# Fitting a minibinder to a mixed surface on RelE

The site considered here, on the addiction module toxin RelE from Gammaproteobacteria, placed nonpolar side chains among acidic and basic ones on a largely helical surface. A binder had to cover the hydrocarbon without stranding nearby charges away from water.

Target sequence: MRVFITDDFAKFMSKTLLSNADIMQVAAEVNSGLFDADLGGVLKKRIGAKGISKRDANRSIIALKRDDRIYFIDGWRKADVSKTGKEIPDKLLDAYRLVGRSLLAANEQQIQKDIQAGLLIEVGSER

Starting binder, 65 residues: MAKKVKISKSEAKLLVSAVEAIKKGIFISPKMEGYYERYLKQFKKEYGVEDMTLEELLKFVKENQ

The two are predicted to dock like this:
């Protein structure tokens, strides 16, 4: 299993104090089919965390899966979502699906170019 | 020559969203622009329309839904 995160997701991890180990566990769950919704090829999953208030523990992430590759492309705390309207507005969902189409179609050469450009980070391959 | 294949509503919506984001320069984040460009290139290759402009792509999608 290979795990990748976008630059935006890395910022979300830093903001919400998610470790690489936390994300590897979430990836294993997604890889085994444990997620809350399939939104047209993009997977939504809620994440809980021990020792964090229920208010701050309600986080959601957008994942992609193809074969043995798991990508995390964005995440948010539920408390940061507008109280009026959808949690994922239609235009935002279209953007996630579009990015997903591009990422899942990438061959290894393109993945390495994305990593070199700082668009992606492979989790667990760094020393 | 363009392929005569009906484009689903969901594919048409994604294509329109990609074209509009690129024309307006509005993305989820600045680094996501490359993924939109890559989507358009893949779409053009799949439908055999590599020489179309963004406006021609919008027309192509509307006419082949």
């Amino acid at each position: 299993m290979r795990v990748f995160i976008t630059d935006d997701f890395a910022k979300f991890m830093s903001k919400t104090l998610l470790s690489n180990a936390d994300i590897m566990q979430v990836a294993a769950e997604v890889n085994s089919g444990l997620f809350d919704a399939d939104l047209g090829g993009v997977l939504k999953k809620r994440i809980g965390a021990k020792g964090i208030s229920k208010r701050d523990a309600n986080r959601s992430i957008i994942a992609l899966k193809r074969d043995d590759r798991i990508y995390f492309i964005d995440g948010w705390r539920k408390a940061d979502v507008s109280k009026t309207g959808k949690e994922i507005p239609d235009k935002l969902l279209d953007a996630y699906r579009l990015v997903g189409r591009s990422l899942l179609a990438a061959n290894e050469q393109q993945i390495q170019k994305d990593i070199q450009a700082g668009l992606l980070i492979e989790v667990g391959s760094e020393r | 020559m363009a392929k005569k294949v009906k484009i689903s509503k969901s594919e048409a919506k994604l294509l329109v969203s990609a074209v509009e984001a690129i024309k307006k320069g509005i993305f989820i984040s600045p680094k996501m622009e490359g993924y939109y460009e890559r989507y358009l290139k893949q779409f053009k290759k799949e439908y055999g329309v590599e020489d179309m402009t963004l406006e021609e792509l919008l027309k192509f999608v509307k006419e082949n839904q």

The binder met the site with its first two helices and the loop between them. At each step, a script mutated the parent sequence, meaning the best binder so far, and the variant was compared with that parent. All structures and outcomes were computed, with nothing measured experimentally.

## Step 1: p.Leu14Asp

Leu14, in the binder's first helix, rested against target Asp94 and Arg97. Aspartate here was predicted to diminish binding severely, and no reliable complex emerged. The mutation probably sacrificed nonpolar contact while bringing a second carboxylate near Asp94.

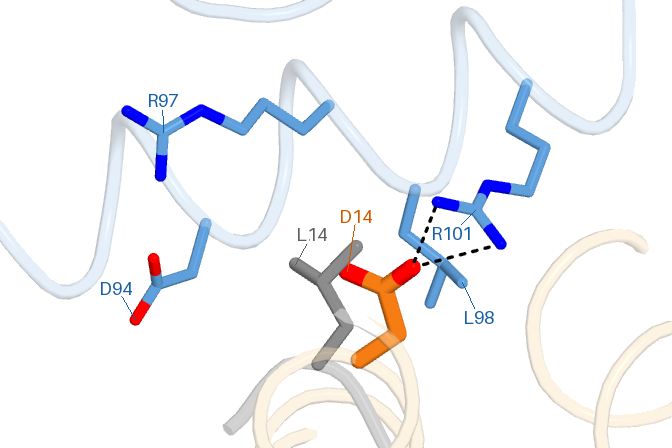
Mutation p.Leu14Asp beside target Asp94, Arg97, Leu98 and Arg101, with the old side chain gray, the new one orange and target residues blue. Here and below, any dashes link polar atoms that lie close in one sampled model; the text follows the consensus of the predictions, so the two can differ.

## Step 2: p.Ser17His/p.Arg38Glu

Binder Ser17, in the first helix, hydrogen-bonded to target Asp94, while binder Arg38, in the second, touched target Gln110 and formed a salt bridge with Asp114. The double mutant ranked far worse and could not be placed with confidence. Charge reversal opposite Asp114 was a plausible cause, though the histidine may have contributed.

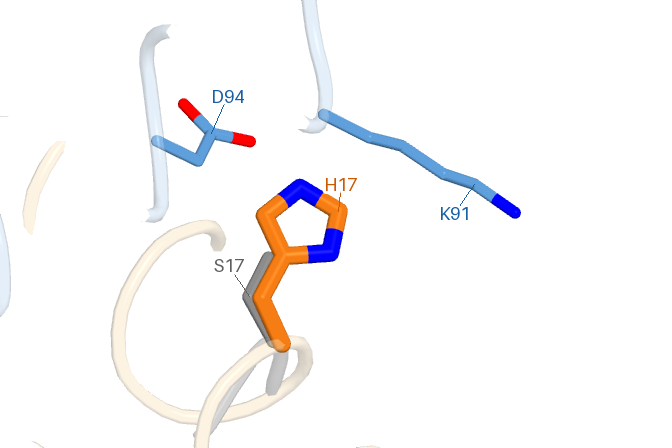
Mutation p.Ser17His, laid onto the parent's pose, near target Lys91 and Asp94.

## Step 3: p.Leu14Ala/p.Arg38Asp

These mutations replaced the leucine lying against target Asp94 and Arg97 and the arginine paired with target Asp114. Computed binding fell steeply, leaving no dependable model of the interface. Lost nonpolar bulk, repulsion between acids, or both could have been responsible.

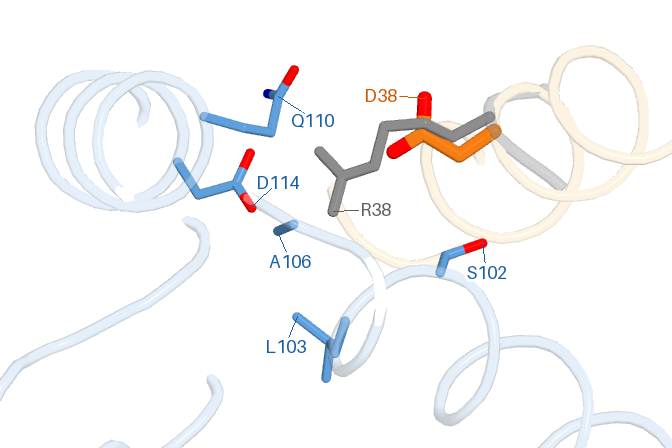
Mutation p.Arg38Asp, laid onto the parent's pose, with target Ser102, Leu103, Ala106, Gln110 and Asp114.

## Step 4: p.Lys31Arg/p.Arg38His

Lys31, in the binder's second helix, touched target Leu119 and paired with Asp7, much as binder Arg38 paired with Asp114. This variant scored far below the parent sequence, and its placement was uncertain. Histidine, short and mostly neutral, would be a poor substitute in a salt bridge, but the bulkier cation at position 31 could also have interfered.

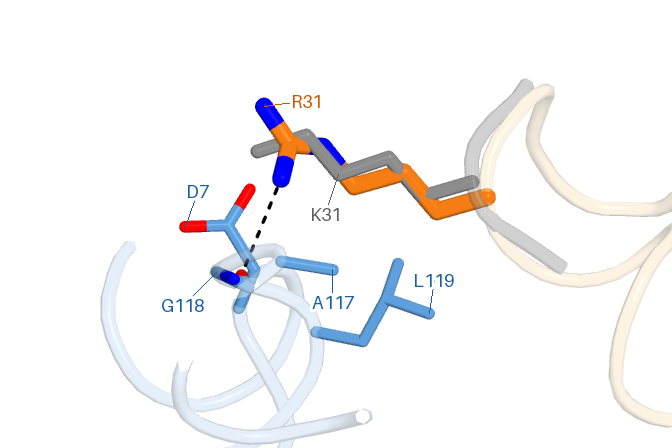
Mutation p.Lys31Arg near target Asp7, Ala117, Gly118 and Leu119.

## Step 5: p.Met32Leu/p.Tyr36Glu

From the binder's second helix, Met32 contacted target Val99, and Tyr36 covered Ala95 and Leu98. Together the mutations were predicted to weaken binding.

Leu32 reached target Ala95, Tyr96 and Val99, whereas Glu36 retained only Leu98. Binder Lys31 gained a salt bridge to target Asp74, but close contacts with target Asp7, Leu92 and Leu98 were lost elsewhere. A carboxylate beside nonpolar surface may have been costly, although neither mutation was tested alone.

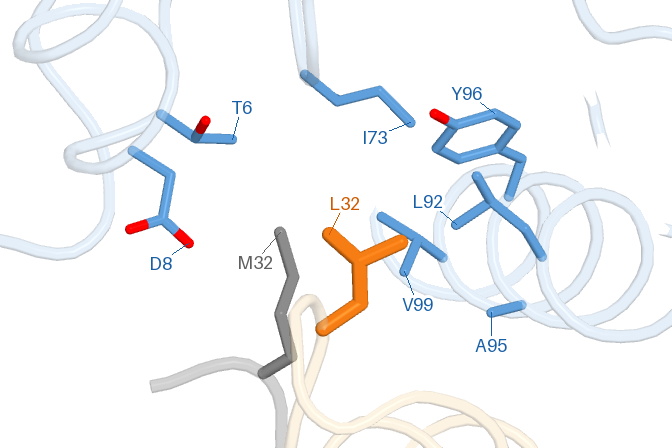
Mutation p.Met32Leu among target residues including Leu92, Ala95, Tyr96 and Val99.

## Step 6: p.Leu14Tyr/p.Tyr39Asp

Binder Leu14 adjoined target Asp94 and Arg97. Tyr39, in the binder's second helix, lay against target Leu98 and Arg101 and made a backbone hydrogen bond with Ser102. The pair ranked much worse, yielding no trustworthy arrangement of the chains. Crowding at position 14 and removal of the ring at 39 were both possible explanations.

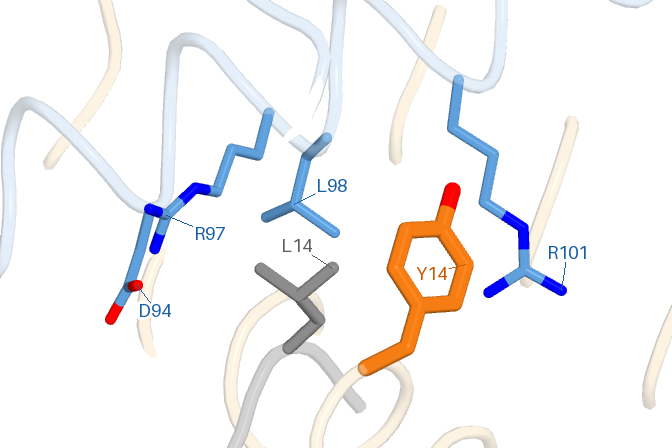
Mutation p.Leu14Tyr beside target Asp94, Arg97, Leu98 and Arg101.

## Step 7: p.Tyr39Lys

Here only the binder tyrosine spanning target Leu98, Arg101 and Ser102 was replaced. Lysine was predicted to weaken binding greatly, and the complex was no longer confidently modelled. Since both charges had now fared badly here, loss of the broad aromatic surface seemed a likely common cause, perhaps compounded for lysine by repulsion from Arg101.

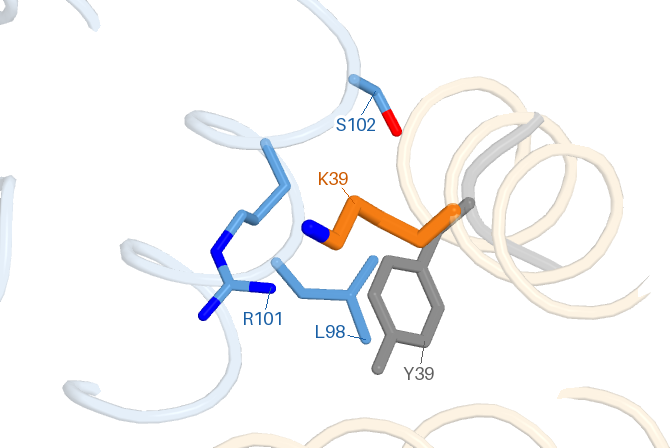
Mutation p.Tyr39Lys, laid onto the parent's pose, facing target Leu98, Arg101 and Ser102.

## Step 8: p.Ile28Pro

Ile28, in the binder's connecting loop, sat against target Leu92 and Ala95. With proline, computed binding went up sharply, and this variant became the parent sequence.

Pro28 kept both partners. Binder Met32 gained target Tyr96, and binder Tyr35 hydrogen-bonded to the backbone of target Leu119, while binder Ser17 lost its bond to Asp94. Because proline restricts backbone rotation, it may have held the loop in a shape that seated the second helix better.

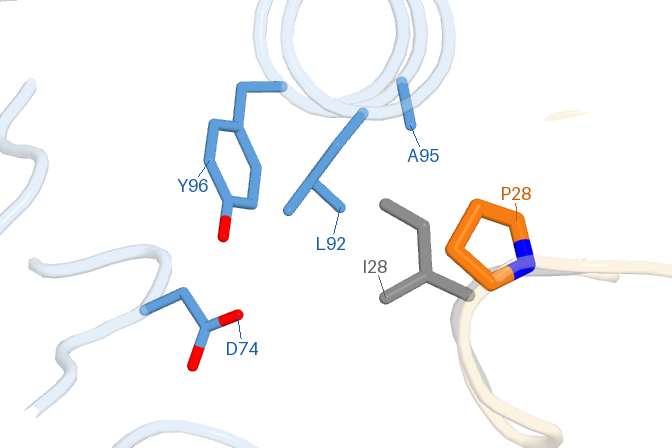
Mutation p.Ile28Pro near target Asp74, Leu92, Ala95 and Tyr96.

## Step 9: p.Arg38Ser/p.Gln42Lys

Binder Arg38 now hydrogen-bonded to the backbone of target Ser102, besides engaging Gln110 and Asp114. One turn along, binder Gln42 grazed target Arg101, Ser102 and Ala105. The variant scored well below its parent, a large setback.

Ser38 made no lasting contact, and Lys42 only brushed Ala105. Losing the arginine's network probably mattered: every variant lacking it had fallen far, although each carried a second mutation.

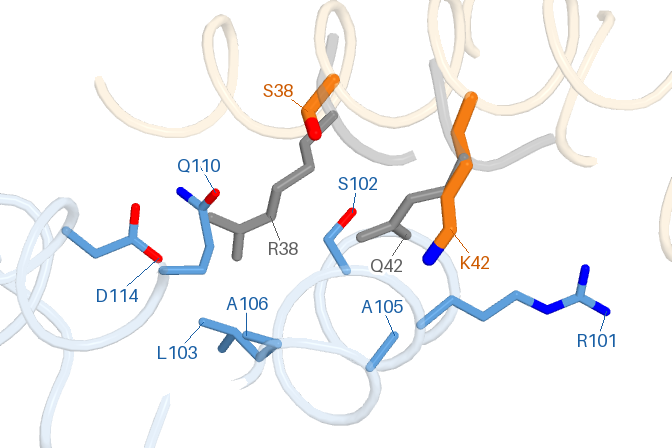
Mutations p.Arg38Ser/p.Gln42Lys with target residues including Arg101, Ser102, Ala105, Gln110 and Asp114.

## Step 10: p.Ser17Leu

Binder Ser17 by now only skimmed target Asp94 and Leu98. Leucine left predicted binding essentially unchanged, so the parent was retained.

Leu17 touched target Lys91, Asp94, Ala95 and Leu98, but binder Pro28 lost Ala95 and binder Arg38 lost its packing against Ser102. Gains and losses may have cancelled.

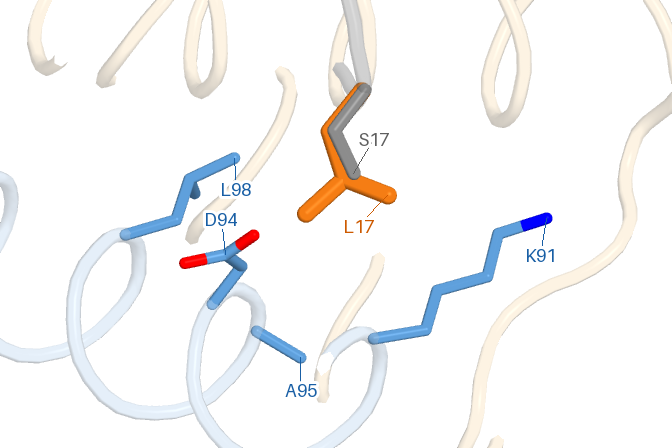
Mutation p.Ser17Leu beside target Lys91, Asp94, Ala95 and Leu98.

## Step 11: p.Lys13Gln/p.Leu14Val

In the binder's first helix, Lys13 formed a salt bridge with target Asp94, despite lying near the like charge of Arg97. Binder Leu14 contacted both residues, along with Leu98 and Arg101. These mutations were predicted to diminish binding.

Gln13 made only glancing contacts, and Val14 kept just Arg97 and Leu98. Binder Glu11 and Ser17 settled against target Arg101 and Asp94, respectively, but apparently could not offset the missing ion pair, the shorter side chain, or both.

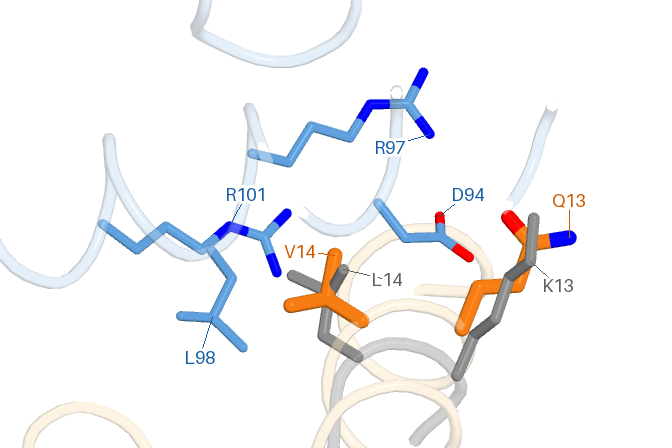
Mutations p.Lys13Gln/p.Leu14Val opposite target Asp94, Arg97, Leu98 and Arg101.

## Step 12: p.Gly34Pro

Gly34, early in the binder's second helix, had no persistent target partner. The proline variant ranked better and was carried forward.

Pro34 leaned against target Leu119, and binder Ser17 closed on Asp94, although binder Tyr35 and Arg38 lost hydrogen bonds to the target backbone. Proline often disrupts helices but can be tolerated near their beginnings. Here it probably supplied useful nonpolar surface, and perhaps rigidity.

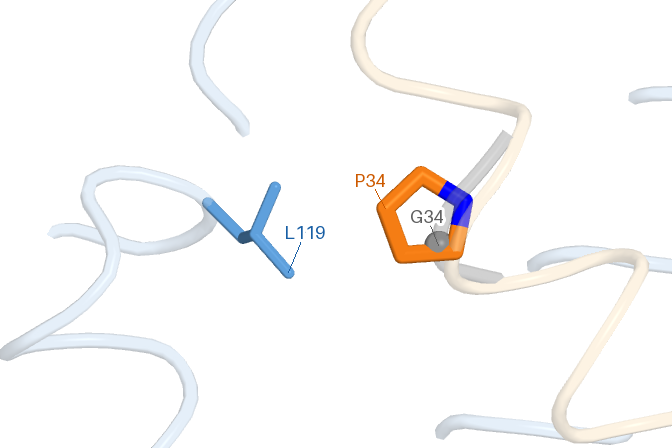
Mutation p.Gly34Pro next to target Leu119.

## Step 13: p.Ser29Leu

Ser29, in the binder's loop, hydrogen-bonded to target Asp8. Computed binding went down with leucine in its place.

Leu29 touched target Asp8, Asp74 and Leu92, while binder Lys31 lost a hydrogen bond to the backbone of target Gly118. Covering two carboxylates with a side chain unable to hydrogen-bond to them likely cost more than the added packing returned.

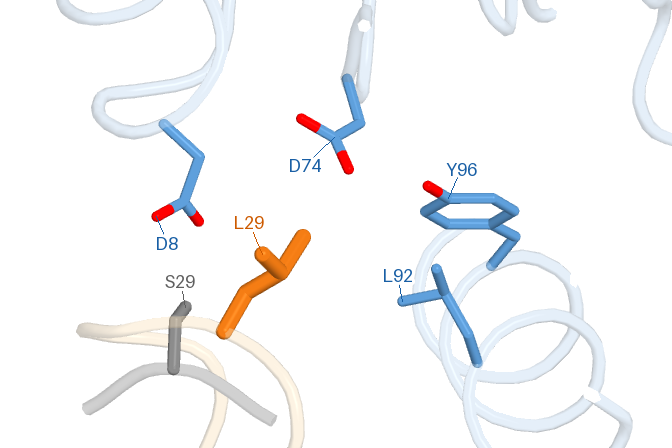
Mutation p.Ser29Leu among target Asp8, Asp74, Leu92 and Tyr96.

## Step 14: p.Ser17Leu

This mutation recurred in a parent whose Ser17 rested against target Asp94. The variant scored about level with that parent and was not kept.

Leu17 reached target Lys91, Asp94 and Ala95, but binder Ala18 lost Leu98, and binder Pro28 and Tyr36 both lost Ala95. Again, the added bulk seemed merely to redistribute contact.

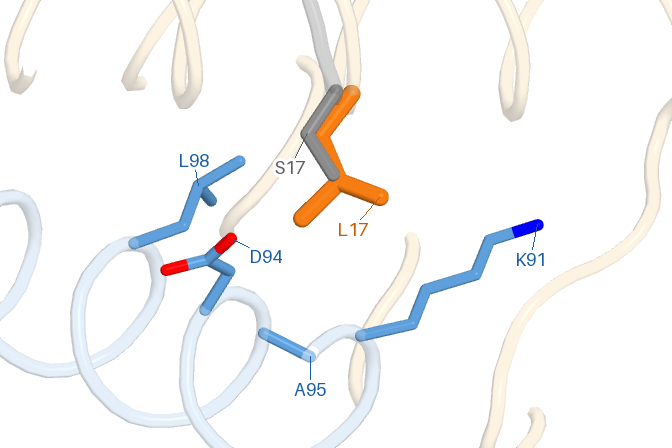
Mutation p.Ser17Leu with target Lys91, Asp94, Ala95 and Leu98.

## Step 15: p.Tyr36Val/p.Gln42Leu

In the binder's second helix, Tyr36 covered target Ala95 and Leu98, while Gln42 lay at the fringe of Arg101, Ser102 and Ala105. The combination was predicted to strengthen binding and became the parent sequence.

Val36 retained Leu98, and Leu42 fitted against Ala105. Binder Tyr35 gained contact with target Asp114, and binder Arg38 with Ser102. Nonpolar side chains plausibly suited both spots, unlike the charged ones tried earlier, but the credit could not be divided between them.

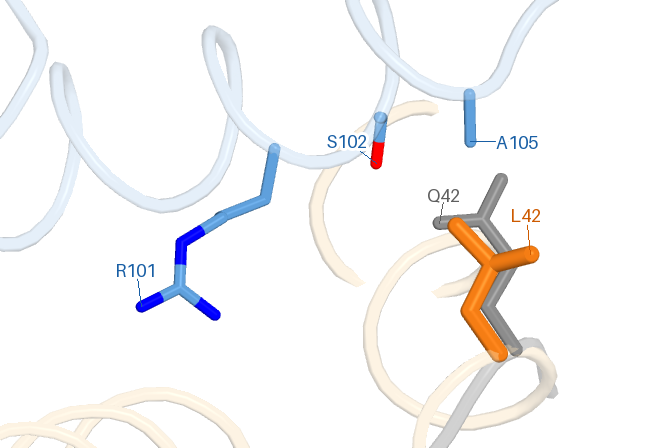
Mutation p.Gln42Leu near target Arg101, Ser102 and Ala105.

## Step 16: p.Pro28Ile

Binder Pro28, adjoining target Leu92 and Ala95, was returned to isoleucine. The reversion ranked worse.

Ile28 kept both contacts and added target Tyr96. Binder Met32 gained Asp8, while binder Val36 lost Leu98. These shifts did not clearly explain the decline, which was consistent with proline acting through loop shape.

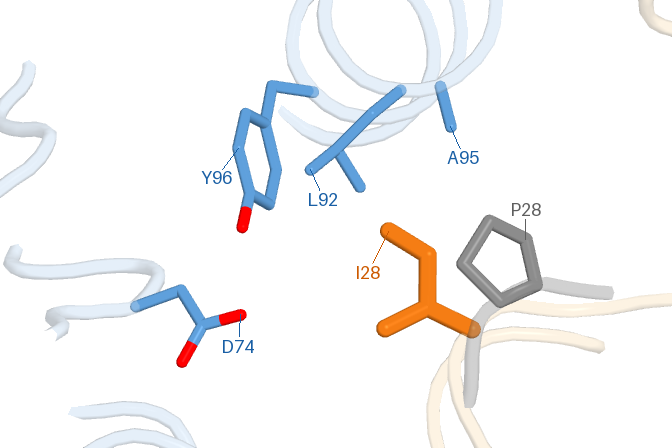
Mutation p.Pro28Ile near target Asp74, Leu92, Ala95 and Tyr96.

## Step 17: p.Tyr35Glu

Tyr35, in the binder's second helix, nestled among target Val99, Ser102, Leu103, Asp114 and Leu119, making a backbone hydrogen bond with Ser102. Glutamate was predicted to diminish binding drastically, and no credible complex was obtained. It presumably left a largely nonpolar pocket underfilled while placing negative charge near Asp114.

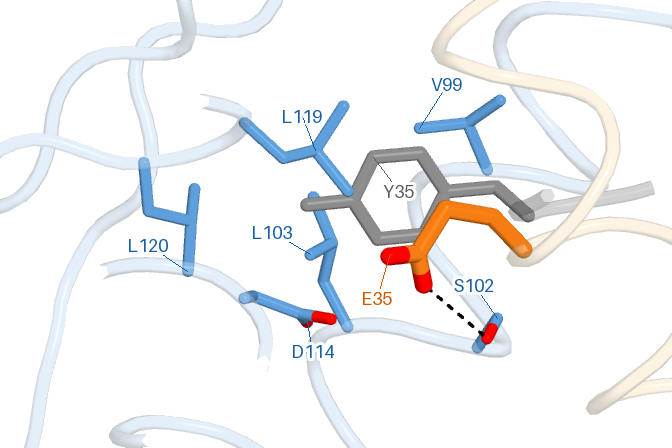
Mutation p.Tyr35Glu among target Val99, Ser102, Leu103, Asp114, Leu119 and Leu120.

## The resulting binder

The best design, from step 15, carried p.Ile28Pro/p.Gly34Pro/p.Tyr36Val/p.Gln42Leu. It ranked far better than the starting binder, and its interface was predicted with confidence.

Final sequence: MAKKVKISKSEAKLLVSAVEAIKKGIFPSPKMEPYVERYLKLFKKEYGVEDMTLEELLKFVKENQ

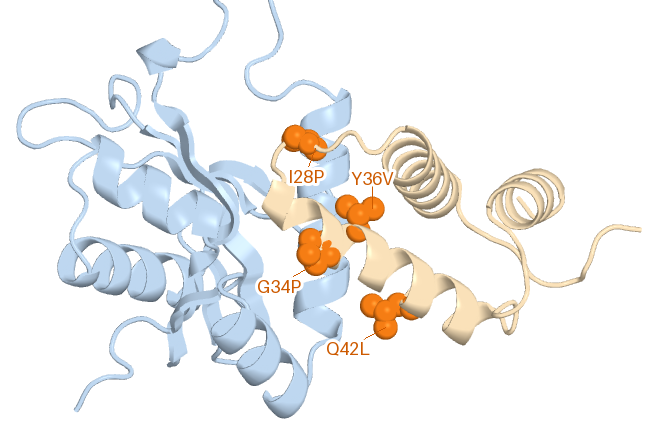
The final complex, with the target pale blue, the binder pale orange and side chains differing from the start shown as orange spheres.

## What this site asks of a binder

The predictions favored a nonpolar core built on three binder residues: Leu14 against target Arg97 and Leu98, Tyr35 among Val99, Leu103 and Leu119, and Tyr39 across Leu98 and Arg101. A single charged replacement at any of them brought a large predicted loss.

Around that core, the modelled interface matched target acids with polar binder residues: Lys13 with Asp94, Lys31 with Asp7, Arg38 with Asp114, and Ser29 with Asp8. Only the serine's contribution was tested in isolation.

The predictions also favored proline at binder position 28, beside target Leu92 and Ala95, and at 34, beside Leu119. Valine at 36 and leucine at 42, facing target Leu98 and Ala105, were favored as a pair, while position 17 accepted serine or leucine about equally. The changes to avoid, on this computed evidence, were putting charges into the core, giving up Arg38, and covering target Asp8 and Asp74 with hydrocarbon.